# Design review: a minibinder for a Roseobacteraceae glycosyltransferase

The chemical problem at this site was to satisfy two kinds of surface at once. A target strand offered backbone groups that needed hydrogen-bonding partners, while aromatic and aliphatic side chains on that strand and around it needed nonpolar cover. The target was a glycosyltransferase family 2 protein from Roseobacteraceae, possibly a single domain of it, and the binder was a 64-residue miniprotein. All structures and binding effects described here were computed, and none was measured.

Target sequence: MNWGLSATILAPAADILRFAAYHIELGAHRLYIYLDDDNPAAFNPLKDHPKVRVQTCDAAHWKKLGGRRPVKHQARQTMNATHAYHRRAEVDWLIHMDADEFTWMPTSSLCRT

Starting binder: RRFRRLRLLPIDASPDYVYLRIYDEHGNVYDVRVPVDDDGIATYRYYDDDDNYFIIIARRRRRQ

Structure prediction before any mutation:
Amino acid sequence: MNWGLSATILAPAADILRFAAYHIELGAHRLYIYLDDDNPAAFNPLKDHPKVRVQTCDAAHWKKLGGRRPVKHQARQTMNATHAYHRRAEVDWLIHMDADEFTWMPTSSLCRT
Amino acid sequence: RRFRRLRLLPIDASPDYVYLRIYDEHGNVYDVRVPVDDDGIATYRYYDDDDNYFIIIARRRRRQ
Repeated sequence: MNWGLSATILAPAADILRFAAYHIELGAHRLYIYLDDDNPAAFNPLKDHPKVRVQTCDAAHWKKLGGRRPVKHQARQTMNATHAYHRRAEVDWLIHMDADEFTWMPTSSLCRT
Repeated sequence: RRFRRLRLLPIDASPDYVYLRIYDEHGNVYDVRVPVDDDGIATYRYYDDDDNYFIIIARRRRRQ
């Protein structure tokens, strides 16, 4: 059984790269990463990884999905998860974790605060 | 603020259920069988000791 994980992330590139490596090691077949800002330090390494589908959520992205960038992070997560679900099927199951604020943050960030 | 960890691994699925393995912050491992609704969606809510929660949403893709 192949599974994929979709995530909308606003974080330093090092944290995003650790998040990706962690889930690939855990057995994810595909990661659908939506960068919630312009983050070329995360984008460039991720775009070349065969298991990662990364894109930047710029103004064109939100216009395509139906308008303007939603103010609430949870709304952005939901729209991107729906977008990932409608892409060409590469996995048997698509997983999305939605939480009350920050509960899905990459584990590699545990010690920053 | 303490960063929360919750790891999950889908381990098996049938037309009516998805089986999730959940690894918590304390090193416990939980295997849960989550029913799949008529739209192909399985939803599971997990609470930690501080009443923070994760909503895990698994959606079945059409067979290839």

In the starting model, the binder's fifth strand and the loop after it paired with the target backbone, using I55, I57, R59 and R61 against target D98, H96, L94 and D92. The binder's first strand lay across target W3, Y22, L26, I95 and M97. Each variant was made from the template, meaning the best design up to that point, and compared with it. All substitutions were in the binder.

## The arginines facing target Y22 and Y85

The first variant combined R to E at position 7 with R to F at position 60, and gave a predicted loss. In the template, R7 in the first strand had rested against target Y22 and hydrogen-bonded to it. R60 in the fifth strand had touched target W93 and made a backbone hydrogen bond to target Y85. The variant could not be placed reliably on the target, so its contacts were unknown. Both substitutions removed a positive charge beside an aromatic ring, but their effects could not be separated. The starting design remained the template.

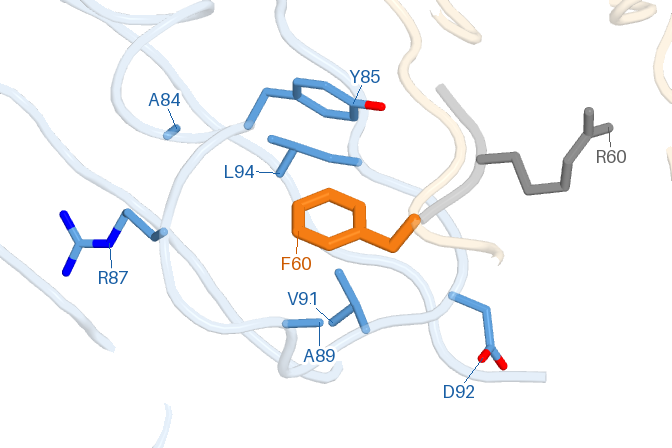
R to F at position 60 is shown near target Y85, V91, D92 and L94, with the old side chain gray, the new one orange and target residues blue. Only one of the repeated predictions is pictured each time, with dashes for its possible hydrogen bonds; the description keeps to bonds found in a majority of the models.

R to M at position 59 made no appreciable difference in silico. Like arginine, methionine lay against target Y85 and kept the backbone pairing with target L94, and it added a side-chain contact with L94. The binder moved, bringing its R1 onto target T103 and taking its R61 off target V91. A long, flexible side chain seemed sufficient here even without a charge. The substitution was not adopted.

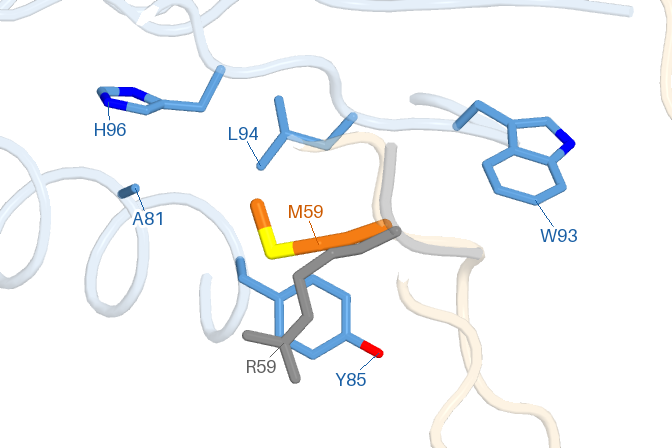
R to M at position 59 is shown with target A81, Y85, L94 and H96.

## The surface around target W3 and W93, and the binder's N-terminal loop

P to L at position 10, together with V to I at position 18, produced a large predicted gain. P10 in the first strand had touched target W3 and I95, whereas leucine reached target M1, W3 and W93. In the second strand, isoleucine kept valine's contact with W93. Binder L8 also gained a contact with target W3 and a backbone hydrogen bond to target H23, and binder R5 settled against target F19.

The larger aliphatic side chains plausibly covered the tryptophans better, and replacing proline may have let the strand take a more suitable shape. Neither substitution was tested alone, so the credit belonged to the pair. This variant became the template.

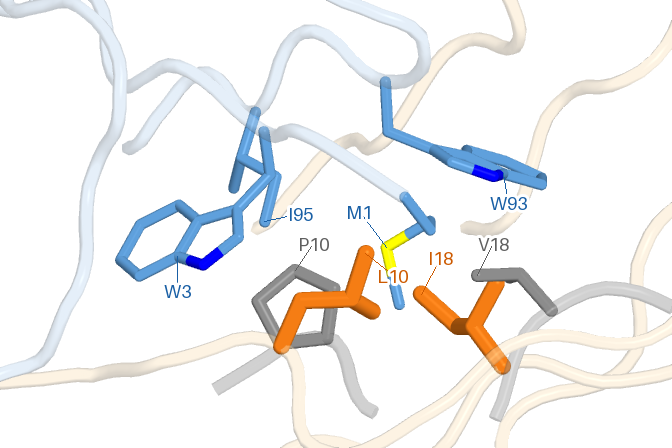
P to L at position 10 and V to I at position 18 are shown with target M1, W3, W93 and I95.

L to V at position 8 was computed to be strongly unfavorable. This first-strand leucine had reached target W3, I95 and M97. Valine kept the backbone hydrogen bond to target H23, but of those three side chains it touched only M97. Binder R5 and Y23 also lost their respective contacts with target F19 and L26. Valine is shorter and branches closer to the backbone, so it probably could not fill the same space. The template kept L8.

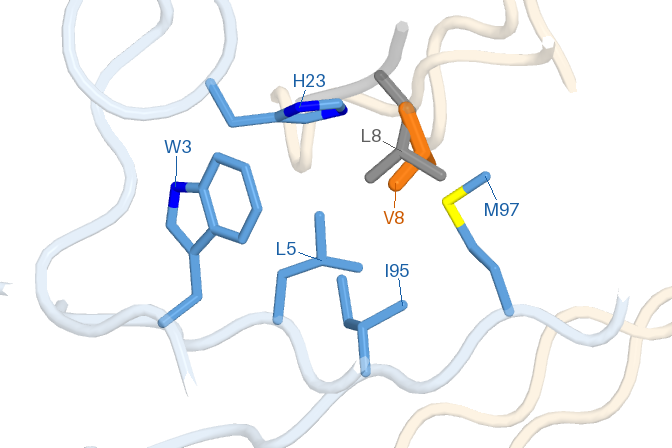
L to V at position 8 is shown among target W3, H23, I95 and M97.

With F to N at position 3, the design underperformed in silico. In the template, this loop phenylalanine had lain against target I9, A11, D15 and W104, while asparagine only grazed target E101. Contacts from binder R5 to target F19 and from binder F54 to target M97 disappeared too. The ring appeared to anchor the loop on a largely nonpolar patch that a small amide could not cover, and F3 was retained.

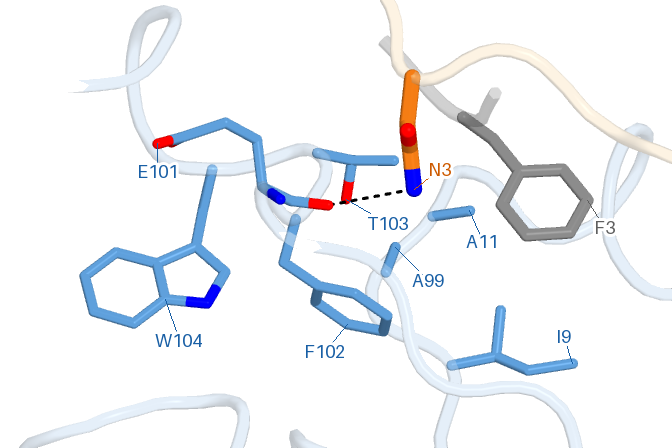
F to N at position 3 is shown with target I9, A11, E101 and W104.

Pairing L to E at position 10 with L to V at position 20 brought a large predicted loss. Glutamate gave up leucine's contacts with target M1, W3 and W93 and only brushed target L26. Binder L20, in the second strand, had been marginally in reach of target I95, and valine found no lasting partner. The binder repositioned, with its L6 now against target E101 and F102 and its L8 parted from target W3 and H23. A carboxylate was probably a poor match for the tryptophan surface, although shortening residue 20 could also have disturbed the fold. Neither substitution was kept.

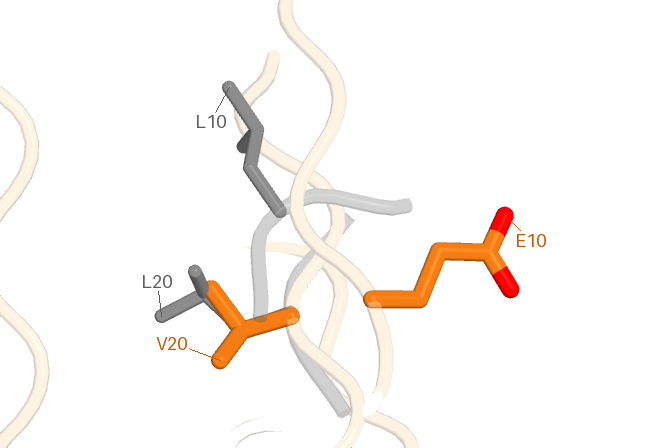
L to E at position 10 and L to V at position 20 are shown with the old binder laid onto the new pose and no target residue close enough to draw.

A variant carrying F to R at position 3 and D to I at position 12 also underperformed in silico by a wide margin. Arginine left the phenylalanine's patch and made only a glancing contact with target T103. In the first strand, D12 had skimmed target M1, and isoleucine made no persistent contact. The binder moved, and its L8 hydrogen-bonded to target Y22 in place of H23. The result agreed with a need for the ring at position 3, though position 12 may have contributed. The template was unchanged.

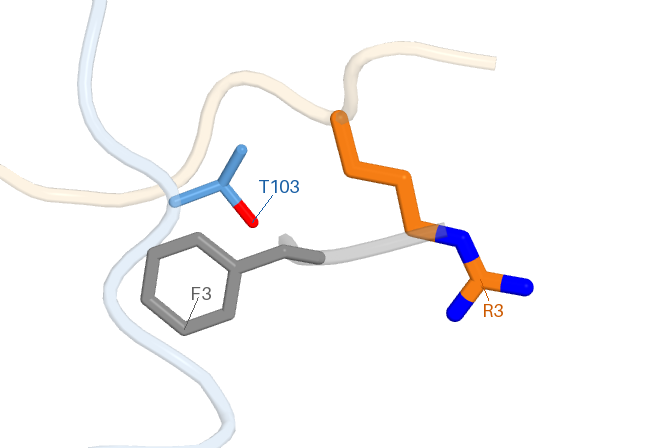
F to R at position 3 is shown near target T103, with the old binder laid onto the new pose.

## The flanks of the interface, from target Y22 to the D92 loop

R to L at position 60, made alone, gave a large predicted loss. Arginine had rested against target W93, and with leucine the complex no longer had a dependable modelled arrangement. Arginine offers both an aliphatic stem and a charged group that can associate with an aromatic ring, and leucine may have lacked the necessary length or polarity. This suggested that phenylalanine at the same position could have contributed to the first variant's loss. R60 stayed.

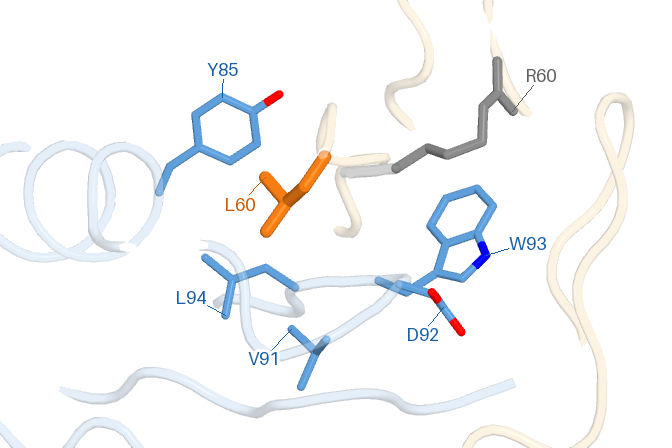
R to L at position 60 is shown near target Y85, D92 and W93, with the variant laid onto the earlier design's pose.

The combination of R to Y at position 7 and R to L at position 59 was computed to be highly unfavorable. R7 had lain against target Y22 and H23, and R59 had touched target Y85 while pairing with the backbone of target L94. No trustworthy placement emerged for the variant, so contacts could not explain the loss. The earlier tolerance of methionine at position 59 argued against a simple need for charge there. Both arginines were retained.

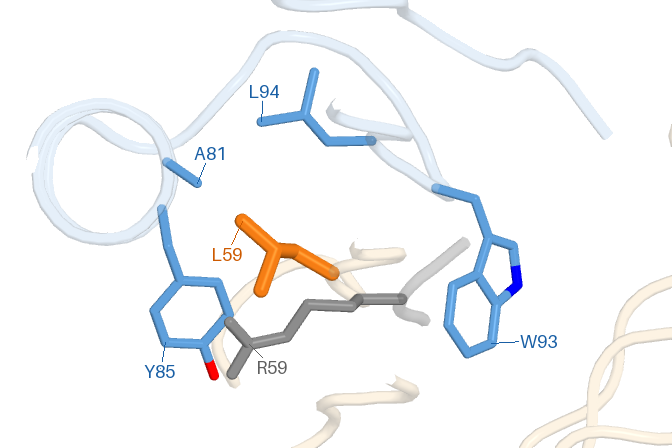
R to L at position 59 is shown with target A81, Y85, W93 and L94.

R to Q at position 7 with Y to K at position 23 led to a predicted loss. Glutamine still touched target Y22 but no longer reached target H23. Binder Y23, in the second strand, had covered target L26, while lysine made no consistent contact. Binder L8 and L9 both came away from target W3. Removing a ring from the rim of the nonpolar surface may have loosened the neighboring strand, but the glutamine could have shared the responsibility. The variant was set aside.

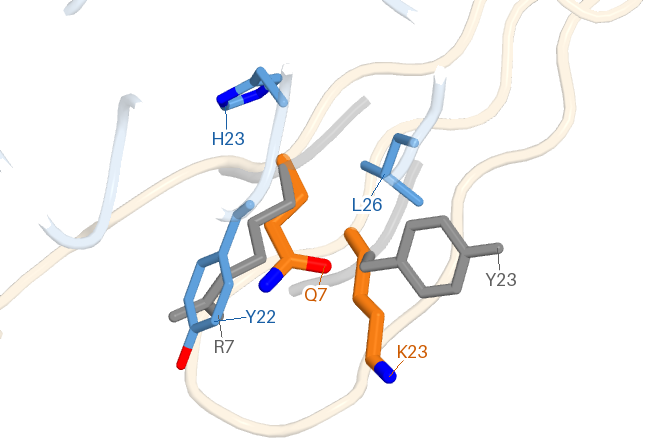
R to Q at position 7 and Y to K at position 23 are shown with target Y22, H23 and L26.

A large predicted loss followed R to G at position 4 combined with R to Y at position 61. Both positions lay in loops. R4 had had no regular partner, and glycine came only faintly into contact with target T103. R61 had hydrogen-bonded to the backbone of target Y85 and R87 while touching target Y85, A89, V91 and D92. Tyrosine kept the bond to Y85 and the backbone pairing with D92, and lay against A89, V91 and target L94, but it lost the bond to R87.

The binder also shifted, separating its L8 from target W3 and H23. A single hydroxyl cannot serve several backbone carbonyls as a guanidinium can, and glycine may have made the N-terminal loop too mobile. Either could have mattered, and neither substitution was carried forward.

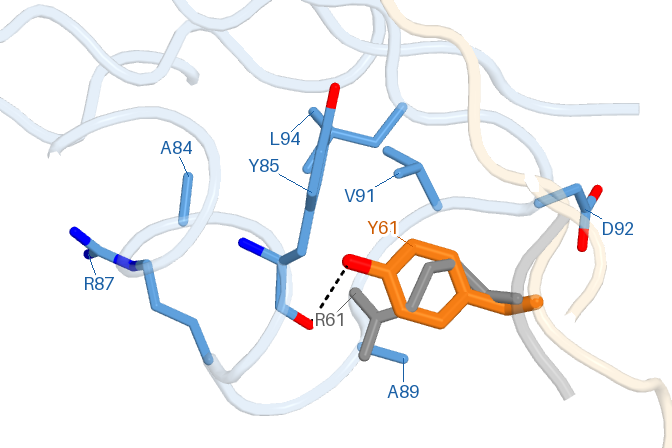
R to Y at position 61 is shown with target Y85, R87, A89, V91 and D92.

## The nonpolar center and the paired strand around target H96

L to E at position 8 underperformed badly in silico. Glutamate kept only the contact with target M97, losing target W3, I95 and the backbone hydrogen bond to target H23. Binder F54 also left target M97 and A99. Burying a carboxylate among nonpolar groups is costly, so the glutamate and valine results together suggested that this position needed both leucine's reach and its nonpolar character. L8 remained.

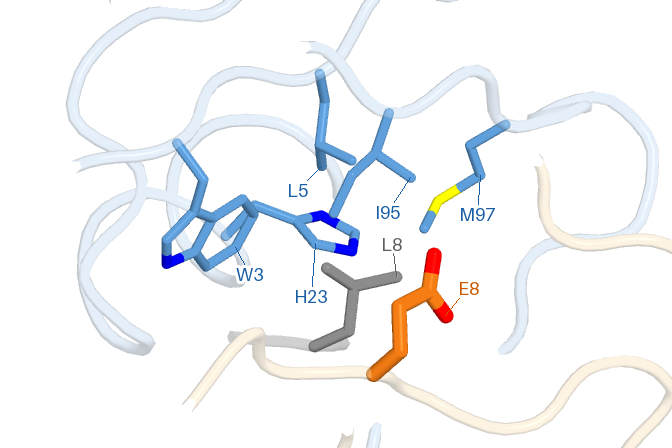
L to E at position 8 is shown among target W3, H23, I95 and M97.

R to V at position 1 was computed to be unfavorable. Neither side chain held a stable contact with the target, and the only contact lost was between binder R5 and target F19. The contacts offered no clear explanation, and the template kept R1.

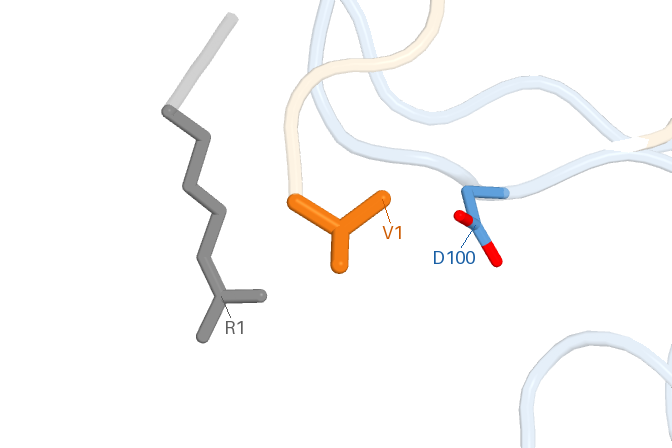
R to V at position 1 is shown near target D100, with the old binder laid onto the new pose.

With I to T at position 57, the variant outperformed the template in silico. Both residues paired the fifth strand with the backbone of target H96, but threonine also nestled against the histidine, which isoleucine had not done in this template. Binder R5 gained a contact with target M97, while binder L8 lost its contact with target W3. Threonine keeps the beta branching that favors strands, and its smaller, more polar side chain may have suited the imidazole better. This variant became the template.

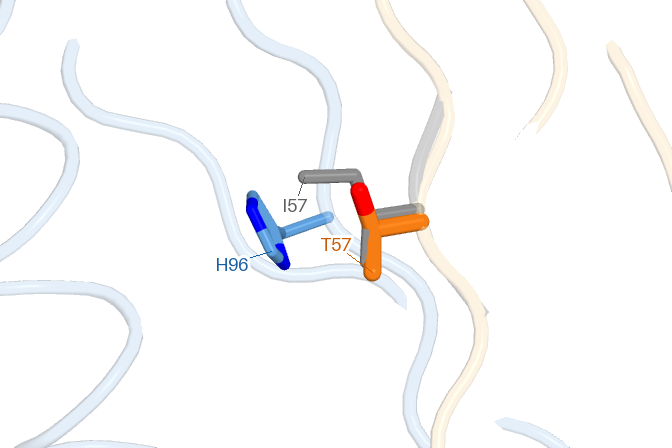
I to T at position 57 is shown beside target H96.

On the new template, L to V at position 8 again gave a predicted loss, though a less severe one. Valine kept target M97 and the backbone hydrogen bond to target H23 but fell short of target I95. Binder R5 lost its contacts with target F19 and M97 and its hydrogen bond to the backbone of target T8. Since both valine variants lost I95, reaching that residue seemed to be an important part of leucine's role. Valine was not adopted.

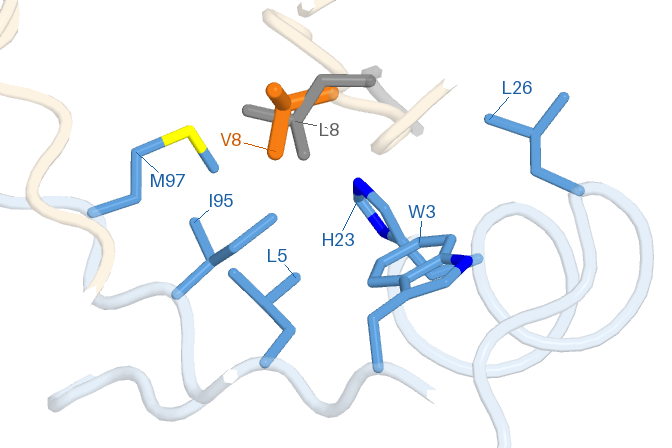
L to V at position 8 is shown with target W3, H23, L26, I95 and M97.

R to L at position 7 was computed to be roughly neutral. Arginine had touched target Y22, and leucine touched both Y22 and target H23. Farther away, binder R61 reached target L94 and binder R63 formed a salt bridge with target D92, without any net advantage. Positive charge at position 7 therefore appeared dispensable in this template, which stayed as it was.

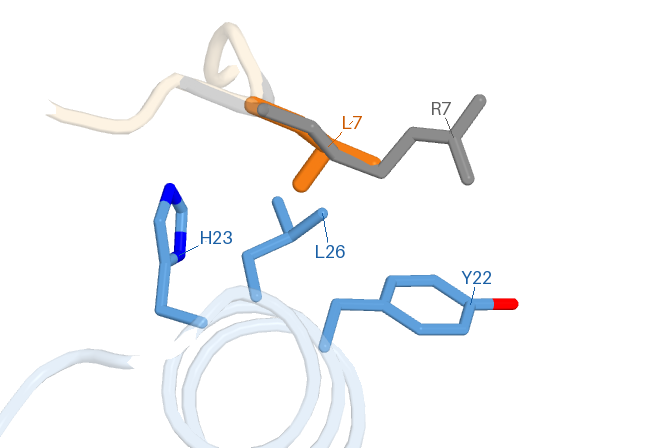
R to L at position 7 is shown with target Y22, H23 and L26.

F to W at position 54, combined with R to M at position 59, underperformed in silico. In the fifth strand, tryptophan kept phenylalanine's contacts with target M97 and A99 and added target D98. Methionine preserved arginine's contacts with target Y85 and L94. However, binder T57 lost its side-chain contact with target H96, and binder R61 gained a salt bridge with target D92 while losing its hold on Y85. The bulkier ring may have disturbed the fit along the strand, although methionine had been neutral alone only on an earlier template. Neither was kept.

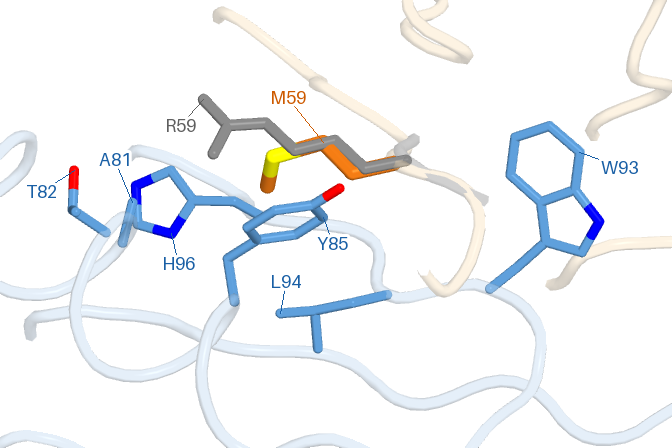
R to M at position 59 is shown with target Y85, W93, L94 and H96.

## The first strand and the loop beside target F19

F to A at position 3 resulted in a predicted loss. Phenylalanine had here covered target I9, A11, D15 and F19, whereas alanine merely skirted target M105 and T107. Binder R5 lost its contacts with target T8, F19 and M97. As with asparagine and arginine, the residue left the patch, which suggested that the loop depended on a large nonpolar side chain. F3 stayed.

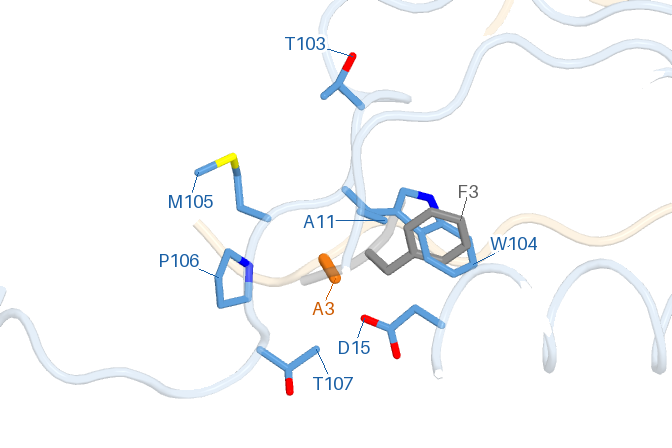
F to A at position 3 is shown with target A11, D15, M105 and T107.

L to V at position 8 together with R to M at position 59 was computed to be very unfavorable. Valine retained only target M97, losing both target I95 and the hydrogen bond to target H23. Methionine kept target Y85 and the backbone pairing with target L94, and also touched the L94 side chain. The binder shifted, and its F3 came off target I9 and F19. Valine alone had cost less on this template, so methionine may have compounded the damage. The variant was discarded.

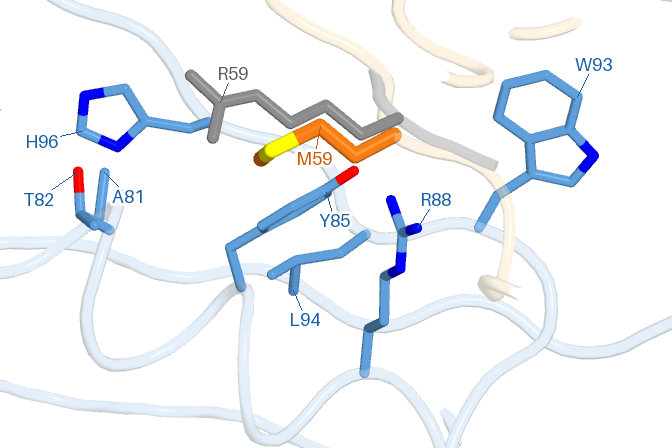
R to M at position 59 is shown with target Y85, R88, L94 and H96.

## The interface as a whole

The best design carried P to L at position 10, V to I at position 18 and I to T at position 57. It showed a large predicted gain over the starting binder, and its interface was modelled with confidence.

Final binder: RRFRRLRLLLIDASPDYIYLRIYDEHGNVYDVRVPVDDDGIATYRYYDDDDNYFIITARRRRRQ

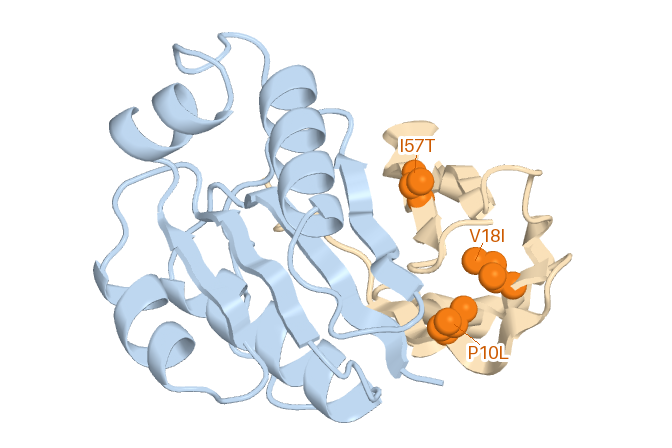
The whole final complex is shown with the target pale blue, the binder pale orange and the side chains that differ from the start as orange spheres.

The predictions favored a binder that paired positions 55, 57, 59 and 61 with the target's D98 to D92 backbone and covered the adjacent nonpolar surface. That cover came from leucine at position 8, against target I95 and M97, and from L10 and I18, favored as a pair around target W3 and W93. Phenylalanine was preferred at position 3, beside target I9 and F19, and the small, polar threonine at position 57, beside target H96. Arginine was preferred at position 60 and, on less direct evidence, at position 61, where it hydrogen-bonded to the target backbone. Binder Y23 and F54 also seemed worth keeping, though each was only changed as part of a pair.

Leucine at position 7 and methionine at position 59 were each tolerated alone, without predicted benefit. The predictions argued against shortening or charging position 8, removing the ring at position 3, and placing leucine at position 60 or valine at position 1. They also cautioned against glutamate at position 10 and against assuming that a substitution neutral by itself would stay neutral in combination.